# Blasticidin-S deaminase and a two-helix minibinder: worked steps

The target is blasticidin-S deaminase, from Actinomycetes.

Target sequence: MTTLSFVAATELAATLGDDPNHTVAAAALGLNGNIYAGVNNHHFNGGPCAELVVLGVAARAHAGNLATMVAVGDGGRGVISPCGRCRQVMLDQHPDICVLVPLDD

Starting binder sequence: PPFPLPIPLAHFTPEFRERVVERAEDLMELWEENEGDVEARGEIIDEIAEITEEVVEEDEANQ

Predicted complex (target, then binder):
Amino acid sequence: MTTLSFVAATELAATLGDDPNHTVAAAALGLNGNIYAGVNNHHFNGGPCAELVVLGVAARAHAGNLATMVAVGDGGRGVISPCGRCRQVMLDQHPDICVLVPLDD
Amino acid sequence: PPFPLPIPLAHFTPEFRERVVERAEDLMELWEENEGDVEARGEIIDEIAEITEEVVEEDEANQ
């Protein structure tokens, strides 16, 4: 259910505050019914996006296939689109995954 | 914040998105009416996800 991952990512993003190192929260719902969440590591040298952190968390937990992924920006920015790197990694690892994307993208 | 669409990553095309948007117009209005209610907004997204599934099924039936 997309509701669970959306709520989790939104609530986590609300906790980020004014920290320039961690500006995006993401959450995924596994087919097992569990939620896996994480935040990005922002860096000009290509620190991992929040989606990639979540993929690592889910892999550590042996989650198997993920059904949904959503990323939410800090400061009330709402849902943000995954970058090209994250899209390719998600498609390769979870080909049936559904992502939330903003309408204006 | 922009209105989010649940899109299967394997169908990530402008054409697919447009078909979902056309069917989701009433839900987009409901989304705006529920600002601040994260759970209600999440349920609206799940309704859009059902529309997304219908569009996928139509594409498969047209093969």
């Amino acid at each position: 259910m997309t509701t669970l991952s959306f709520v989790a990512a939104t609530e986590l993003a609300a906790t980020l505050g004014d920290d320039p190192n961690h500006t995006v929260a993401a959450a995924a719902l596994g087919l097992n019914g569990n939620i896996y969440a994480g935040v990005n590591n922002h860096h000009f040298n290509g620190g991992p996006c929040a989606e990639l952190v979540v993929l690592g968390v889910a892999a550590r937990a042996h989650a198997g296939n993920l059904a949904t992924m959503v990323a939410v920006g800090d400061g009330g920015r709402g849902v943000i689109s995954p970058c090209g790197r994250c899209r390719q990694v998600m498609l390769d690892q979870h080909p049936d995954i559904c992502v939330l994307v903003p309408l204006d993208d | 914040p922009p209105f989010p669409l649940p899109i299967p990553l394997a169908h990530f095309t402008p054409e697919f998105r447009e078909r979902v948007v056309e069917r989701a117009e009433d839900l987009m209005e409901l989304w705006e009416e529920n600002e601040g209610d994260v759970e209600a907004r999440g349920e609206i997204i799940d309704e859009i996800a059902e529309i997304t599934e219908e569009v996928v099924e139509e594409d498969e039936a047209n093969q």

Every structure and every binding outcome below is computed by a model; none has been measured in an assay.

## Step 1: p.Ile7Glu + p.Pro8Lys + p.Arg41Gly

Is there any binding penalty from p.Ile7Glu + p.Pro8Lys + p.Arg41Gly, relative to the starting design?

Prediction: Yes, a large one. The starting design remains the running best.

In the binder's first strand, Ile7 pairs backbone to backbone with the target's Val99, and Pro8 lightly touches Ile97 and Cys98. Arg41, in the second helix, packs against the target's Phe6. With all three mutations, the model no longer places the binder reliably. A likely reason is that Glu7 and Lys8 bring charge to a largely hydrophobic stretch of the target, though the three changes can't be separated.

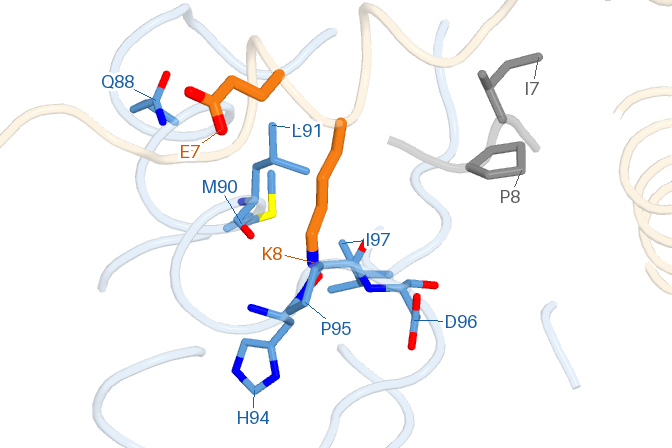
Close-up of p.Ile7Glu and p.Pro8Lys laid onto the earlier design's pose, old side chains gray, new ones orange, and target residues blue, including Met90, Leu91 and Ile97. Dashes in these pictures mark polar contacts in a single prediction; some don't hold up in repeat predictions, and the text doesn't count them.

## Step 2: p.Leu9Ala + p.Gly42Val

True or false: relative to the running best, p.Leu9Ala + p.Gly42Val would favor binding to the target.

Prediction: False; it would disfavor binding. The running best is unchanged.

Leu9, in a binder loop, packs on the target's Arg87, Met90, Leu91, Ile97 and Val99, and its backbone bonds with Ile97. Ala9 keeps that bond but packs only on Ile97. In the second helix, Gly42's backbone hydrogen bond to the target's Thr3 gives way to packing by Val42. Nearby, the binder's Trp31 and Val38 lose contact with Phe6. The smaller side chain at position 9 probably contributes, but p.Gly42Val may too.

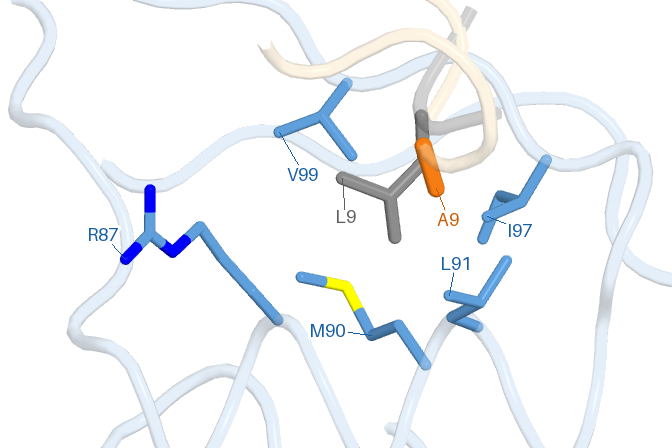
Close-up of p.Leu9Ala with the target's Arg87, Met90, Leu91, Ile97 and Val99.

## Step 3: p.Pro8Arg + p.Ile45Val

I'm deciding whether to order the p.Pro8Arg + p.Ile45Val variant of this binder. Does it bind the target better or worse than the running best?

Prediction: Much worse. The starting design still stands.

Pro8 makes only light contact with the target's Ile97 and Cys98. Ile45, in the second helix, packs on Thr2, Phe6 and Leu100. The double mutant has no reliable modelled placement, so its new contacts can't be read. Arg8 puts a charge beside hydrophobic residues, which may be the trouble, but this step alone doesn't clear Val45.

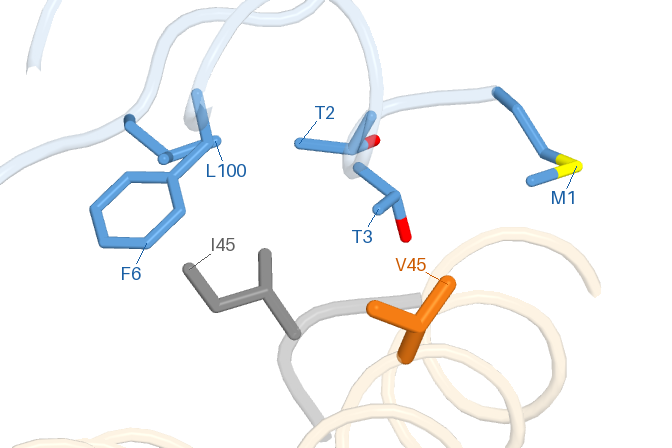
Close-up of p.Ile45Val laid onto the earlier design's pose, with the target's Thr2, Phe6 and Leu100 among the residues drawn.

## Step 4: p.Pro2Asn + p.Met28Arg

Is there any binding penalty from p.Pro2Asn + p.Met28Arg?

Prediction: None; it's a bonus. This variant becomes the running best.

Pro2, in the binder's opening loop, packs on the target's Pro102. Asn2 keeps that packing, and its side chain adds a hydrogen bond to the backbone of Val79. In the first helix, Met28 packs on the target's Leu103, while Arg28 only grazes it. The polar Asn2 side chain offers a plausible reason for the gain, but the two mutations arrive together.

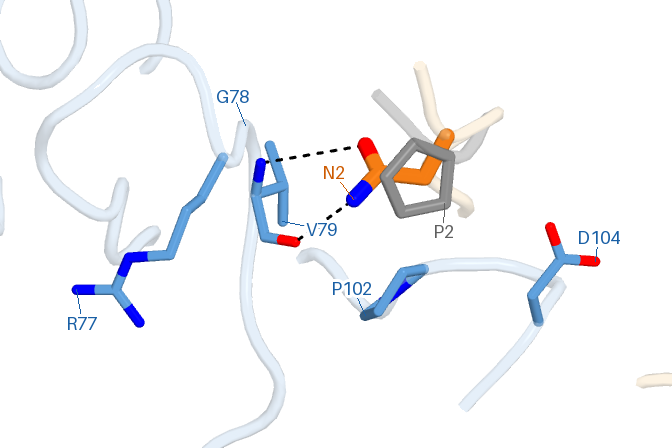
Close-up of p.Pro2Asn with target residues including Val79 and Pro102.

## Step 5: p.Phe12Asp + p.Val21Ala

True or false: relative to the running best, p.Phe12Asp + p.Val21Ala would favor binding to the target.

Prediction: True. The double mutant is the new running best.

Phe12, in the loop before the first helix, packs on the target's Arg87 and Val101. Asp12 instead forms a salt bridge with Arg87, a natural match of opposite charges and the likeliest reason for the gain. In the first helix, Ala21 still packs on Leu103, as Val21 does. The binder's Arg17 also shifts: it packs on the target's Val101 and hydrogen-bonds to the backbone of Pro102, but sits near the like-charged Arg87.

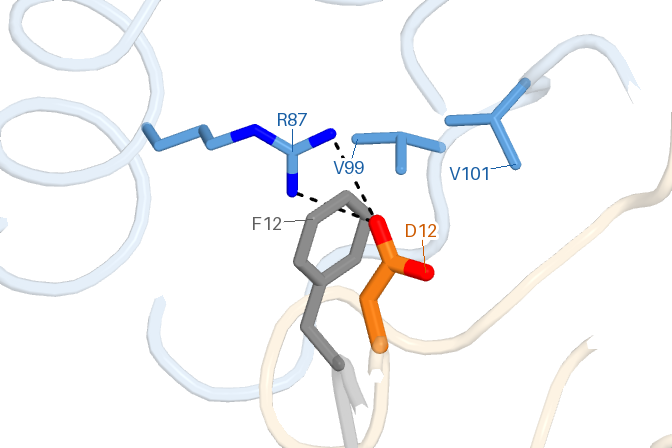
Close-up of p.Phe12Asp with the target's Arg87, Val99 and Val101.

## Step 6: p.Pro6Ile + p.Glu22Ala + p.Glu32Ala

I'm deciding whether to order the p.Pro6Ile + p.Glu22Ala + p.Glu32Ala variant. Does it bind the target better or worse than the running best?

Prediction: Neither, it's about the same. It is not carried forward.

Pro6, in the first strand, packs on the target's Leu100; Ile6 covers Cys98 as well. Positions 22 and 32, in the first helix, have no steady target contact before or after. Elsewhere, the binder's Phe3, Pro8 and Arg28 gain packing, while Pro4 loses Val79 and Leu100, and Ile7 loses Val101. These gains and losses may offset each other.

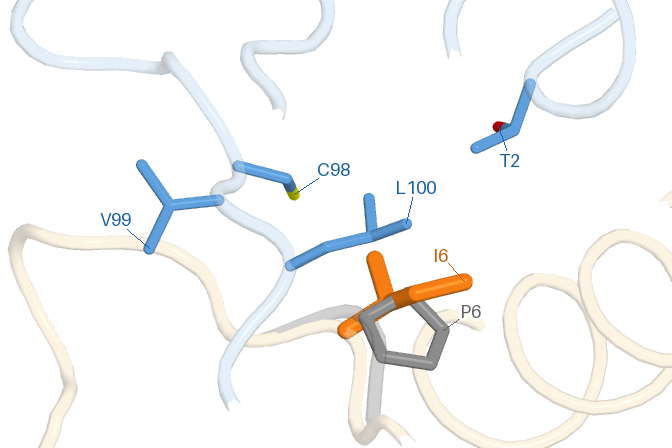
Close-up of p.Pro6Ile with the target's Thr2, Cys98, Val99 and Leu100.

## Step 7: p.Leu5Asn + p.Ile45Phe

Is there any binding penalty from p.Leu5Asn + p.Ile45Phe?

Prediction: Yes, a heavy one. The running best stays put.

Leu5, in the first strand, pairs through its backbone with the target's Val101 and packs on Leu103. Ile45 packs on Thr2, Phe6 and Leu100. With both replaced, no dependable placement emerges. Polar Asn5 is a poor match for Leu103, which may matter, but the larger Phe45 could also be at fault.

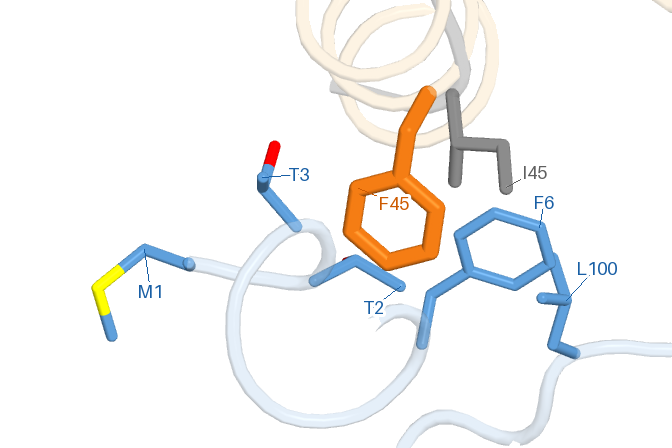
Close-up of p.Ile45Phe laid onto the earlier design's pose, with the target's Thr2, Phe6 and Leu100 among the residues drawn.

## Step 8: p.Pro1Gln + p.Arg28Met

True or false: relative to the running best, p.Pro1Gln + p.Arg28Met would favor binding to the target.

Prediction: False; binding would be essentially unaffected. The running best is kept.

Pro1, at the binder's start, has no steady target contact, and Gln1 merely brushes Asp104. Position 28 returns to Met, yet touches the target's Leu103 as lightly as Arg28 does. With so little changed at the interface, a flat result is unsurprising.

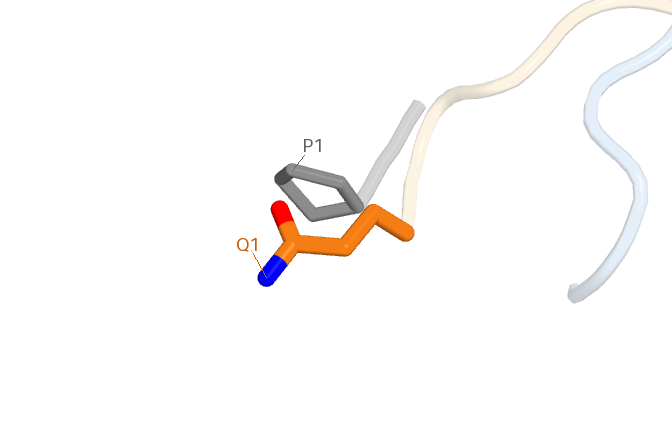
Close-up of p.Pro1Gln, with no target residue close enough to be drawn.

## Step 9: p.Leu5Phe + p.Ile45Met

I'm deciding whether to order the p.Leu5Phe + p.Ile45Met variant. Does it bind the target better or worse than the running best?

Prediction: Far worse. It is set aside.

Phe5 keeps both the backbone pairing with the target's Val101 and the packing on Leu103. Met45 keeps Thr2 and Leu100 but loses Phe6. The binder's Arg17 loses its hydrogen bond to Pro102's backbone and its salt bridge with Asp105, while Asp46 gains a hydrogen bond to Thr2. These modest changes don't explain so large a predicted drop.

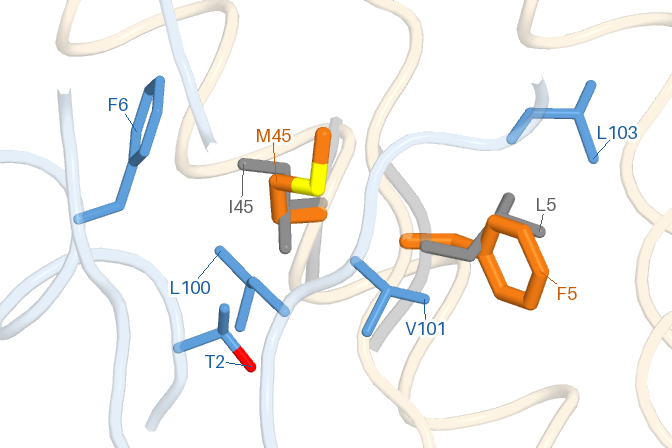
Close-up of p.Leu5Phe and p.Ile45Met with the target's Thr2, Phe6, Leu100, Val101 and Leu103.

## Step 10: p.Glu39Arg + p.Ile45Val

Is there any binding penalty from p.Glu39Arg + p.Ile45Val?

Prediction: None, and no bonus either. The running best is retained.

Residue 39, in the second helix, only skims the target's Thr3 and Val7, whether Glu or Arg. Val45 keeps Thr2 and Leu100 but gives up Phe6, and Arg17 loses the same two bonds as in step 9. Those losses therefore need not be costly. The result also suggests that Val45 is tolerable, which shifts suspicion for step 3 towards Arg8.

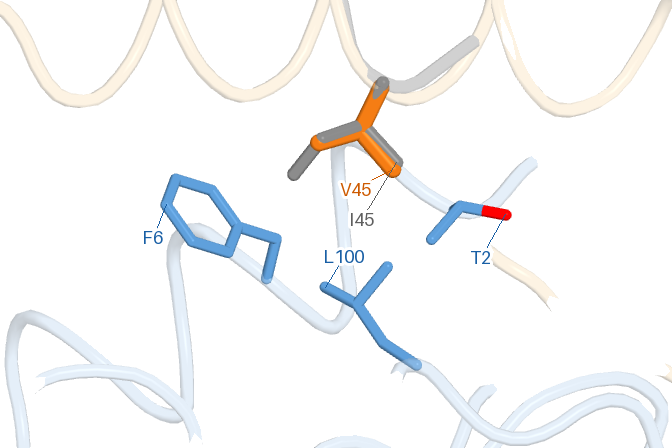
Close-up of p.Ile45Val with the target's Thr2, Phe6 and Leu100.

## Step 11: p.Phe3Arg + p.Leu5Ala + p.Glu39Gln

True or false: relative to the running best, p.Phe3Arg + p.Leu5Ala + p.Glu39Gln would favor binding to the target.

Prediction: False; it would strongly disfavor binding. The running best holds.

Phe3, in the opening loop, and Leu5 pair through their backbones with the target's Leu103 and Val101, and Leu5 also packs on Leu103. In the mutant the modelled pose shifts, and residues 3, 5 and 39 all lack steady target contact. Pro4 and Pro6 also lose Leu100. Replacing two hydrophobic side chains with a charged one and a small one probably weakens this edge, but their shares can't be split.

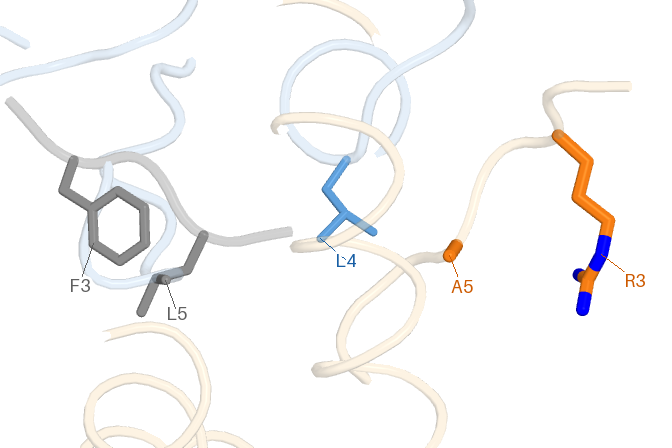
Close-up of p.Phe3Arg and p.Leu5Ala, the old binder laid onto the new pose, with the target's Leu4.

## Step 12: p.Ile7Trp + p.Leu9Trp + p.Arg41Tyr

I'm deciding whether to order the p.Ile7Trp + p.Leu9Trp + p.Arg41Tyr variant. Does it bind the target better or worse than the running best?

Prediction: Much worse. Nothing is carried forward.

Ile7 pairs with the target's Val99 and packs on Val101; Leu9 packs on Arg87, Met90, Leu91, Ile97 and Val99; Arg41 packs on Phe6. The triple mutant gets no trustworthy placement. Two bulky Trp side chains may be too large for these sites, although Tyr41 can't be excluded as a contributor.

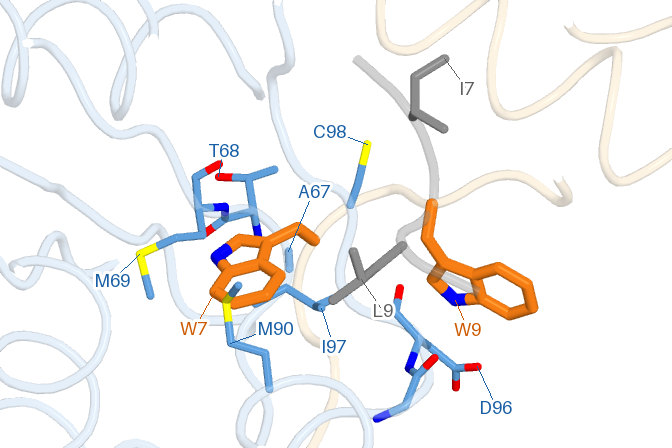
Close-up of p.Ile7Trp and p.Leu9Trp laid onto the earlier design's pose, with target residues including Met90, Ile97 and Cys98.

## Step 13: p.Ile7Leu + p.Asp12Ala

Is there any binding penalty from p.Ile7Leu + p.Asp12Ala?

Prediction: Yes, a large penalty. The running best survives.

Leu7 keeps the pairing with the target's Val99 and the packing on Val101. Ala12, however, loses the salt bridge with Arg87 and makes no steady contact. Arg17 also loses its packing on Val101 and its salt bridge with Asp105. The missing negative charge opposite Arg87 is the clearest candidate, though p.Ile7Leu isn't ruled out.

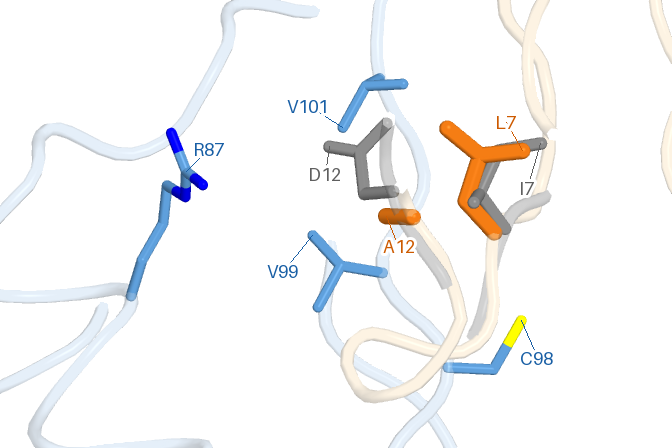
Close-up of p.Ile7Leu and p.Asp12Ala with the target's Arg87, Cys98, Val99 and Val101.

## Step 14: p.Pro1Gln + p.Pro6Ile + p.Ala24Thr

True or false: relative to the running best, p.Pro1Gln + p.Pro6Ile + p.Ala24Thr would favor binding to the target.

Prediction: True. The triple mutant takes over as the running best.

Gln1 now hydrogen-bonds to the backbone of the target's Gly76 and packs on Gly78, where Pro1 has no steady contact. Ile6 again packs on both Cys98 and Leu100, with the same rearrangement nearby as in step 6. Residue 24, in the first helix, has no steady contact as Ala or Thr. The new polar contact by Gln1 may help, but p.Pro1Gln and p.Pro6Ile each appear in an earlier neutral combination, so the gain belongs to the set.

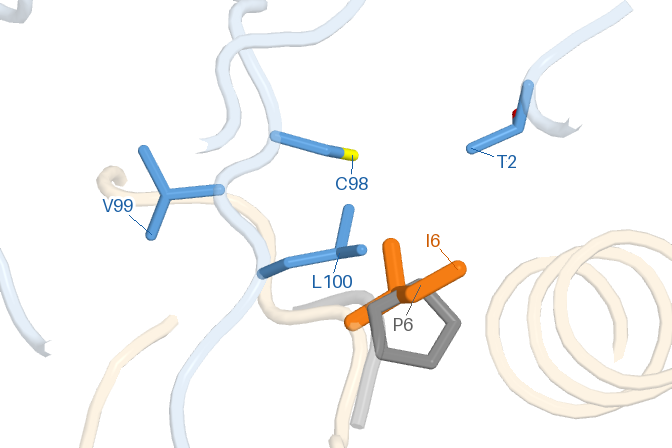
Close-up of p.Pro6Ile with the target's Thr2, Cys98, Val99 and Leu100.

## Step 15: p.Ile7Trp + p.Arg17Ile + p.Asp46Ala

I'm deciding whether to order the p.Ile7Trp + p.Arg17Ile + p.Asp46Ala variant. Does it bind the target better or worse than the running best?

Prediction: Far worse. The running best is untouched.

Trp7 keeps the pairing with the target's Val99 and adds packing on Arg87 and Val101. Ile17, in the first helix, loses Arg17's packing on Val101. In the second helix, Asp46's side chain hydrogen-bonds to Thr3 and to the backbones of Met1, Thr2 and Thr3; Ala46 barely contacts Thr3. The binder's Asp12 also loses its salt bridge with Arg87. Losing these polar contacts probably hurts, but no single mutation can be blamed.

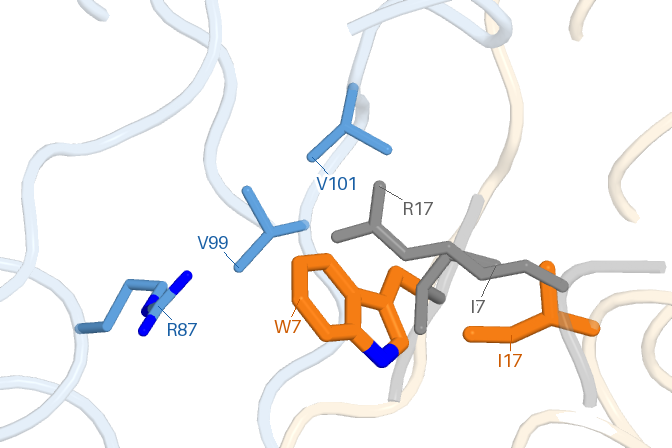
Close-up of p.Ile7Trp and p.Arg17Ile with the target's Arg87, Val99 and Val101.

## Step 16: p.Leu5Phe + p.Pro8Trp + p.Arg17Trp

Is there any binding penalty from p.Leu5Phe + p.Pro8Trp + p.Arg17Trp?

Prediction: Yes, a severe one. The running best does not change.

Leu5 pairs with the target's Val101 and packs on Leu103, Pro8 packs on Cys98, and Arg17 packs on Val101. With three large aromatic side chains in their place, the model finds no reliable pose. Excess bulk is a reasonable suspicion, but the responsible position is unknown.

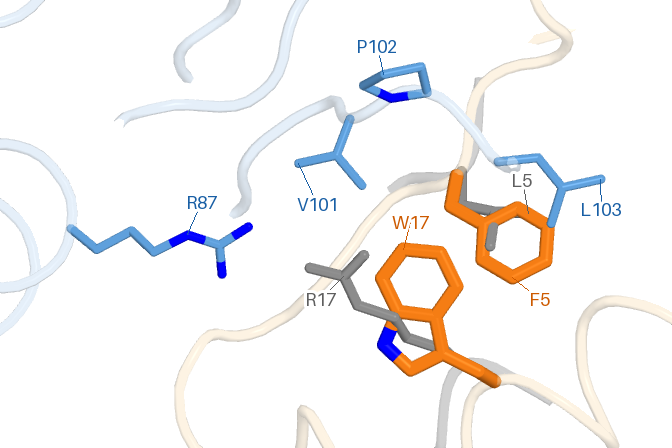
Close-up of p.Leu5Phe and p.Arg17Trp with the target's Arg87, Val101, Pro102 and Leu103.

## The overall best design

The step 14 variant finishes as the best, and it is predicted to bind far better than the starting design. It carries p.Pro1Gln + p.Pro2Asn + p.Pro6Ile + p.Phe12Asp + p.Val21Ala + p.Ala24Thr + p.Met28Arg.

Final binder sequence: QNFPLIIPLAHDTPEFRERVAERTEDLRELWEENEGDVEARGEIIDEIAEITEEVVEEDEANQ

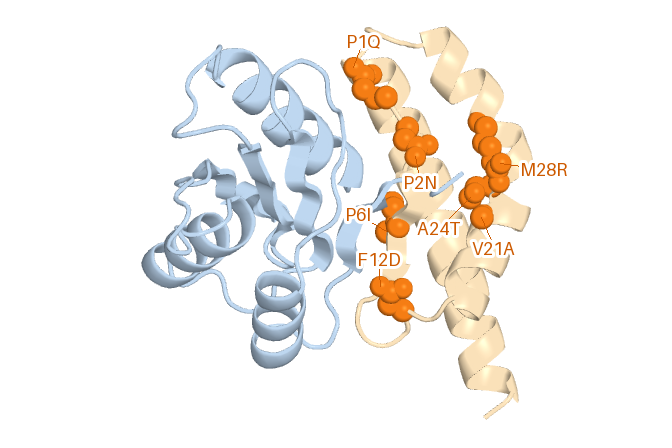
The whole final complex, target pale blue and binder pale orange, with the side chains that differ from the start as orange spheres.

## What this target wants from a binder

The predictions favor a binder whose first strand pairs with the target's 97–103 stretch. Positions 3, 5, 7 and 9 carry that pairing, and hydrophobic side chains suit them: Phe3, Leu5, Ile7 and Leu9 all persist in the final design. Every combination that alters one of them is predicted to be worse, including those with Phe5 or Leu7, though always alongside other mutations. Ile6 is compatible with the best result, and Pro8 is best left alone: Lys, Arg and Trp there all occur in failed combinations.

Near the target's Arg87, a negative side chain is favored. Asp12 arrives with a gain, and its loss accompanies a large drop. At the binder's start, polar Gln1 and Asn2 are promising, but Asn2's hydrogen bond to Val79 is absent from the final model, so its lasting role is uncertain.

On the second helix, the predictions favor keeping Asp46 for its polar contacts with the target's first residues, and Gly42 for its backbone bond to Thr3. Position 45 wants a hydrophobic side chain; Ile is the safe choice and Val seems tolerated, while Phe and Met appear only in losing pairs. Position 28 seems forgiving of either Arg or Met.

Above all, the predictions advise against adding charge or large aromatics along the first strand, and against trading away Asp12.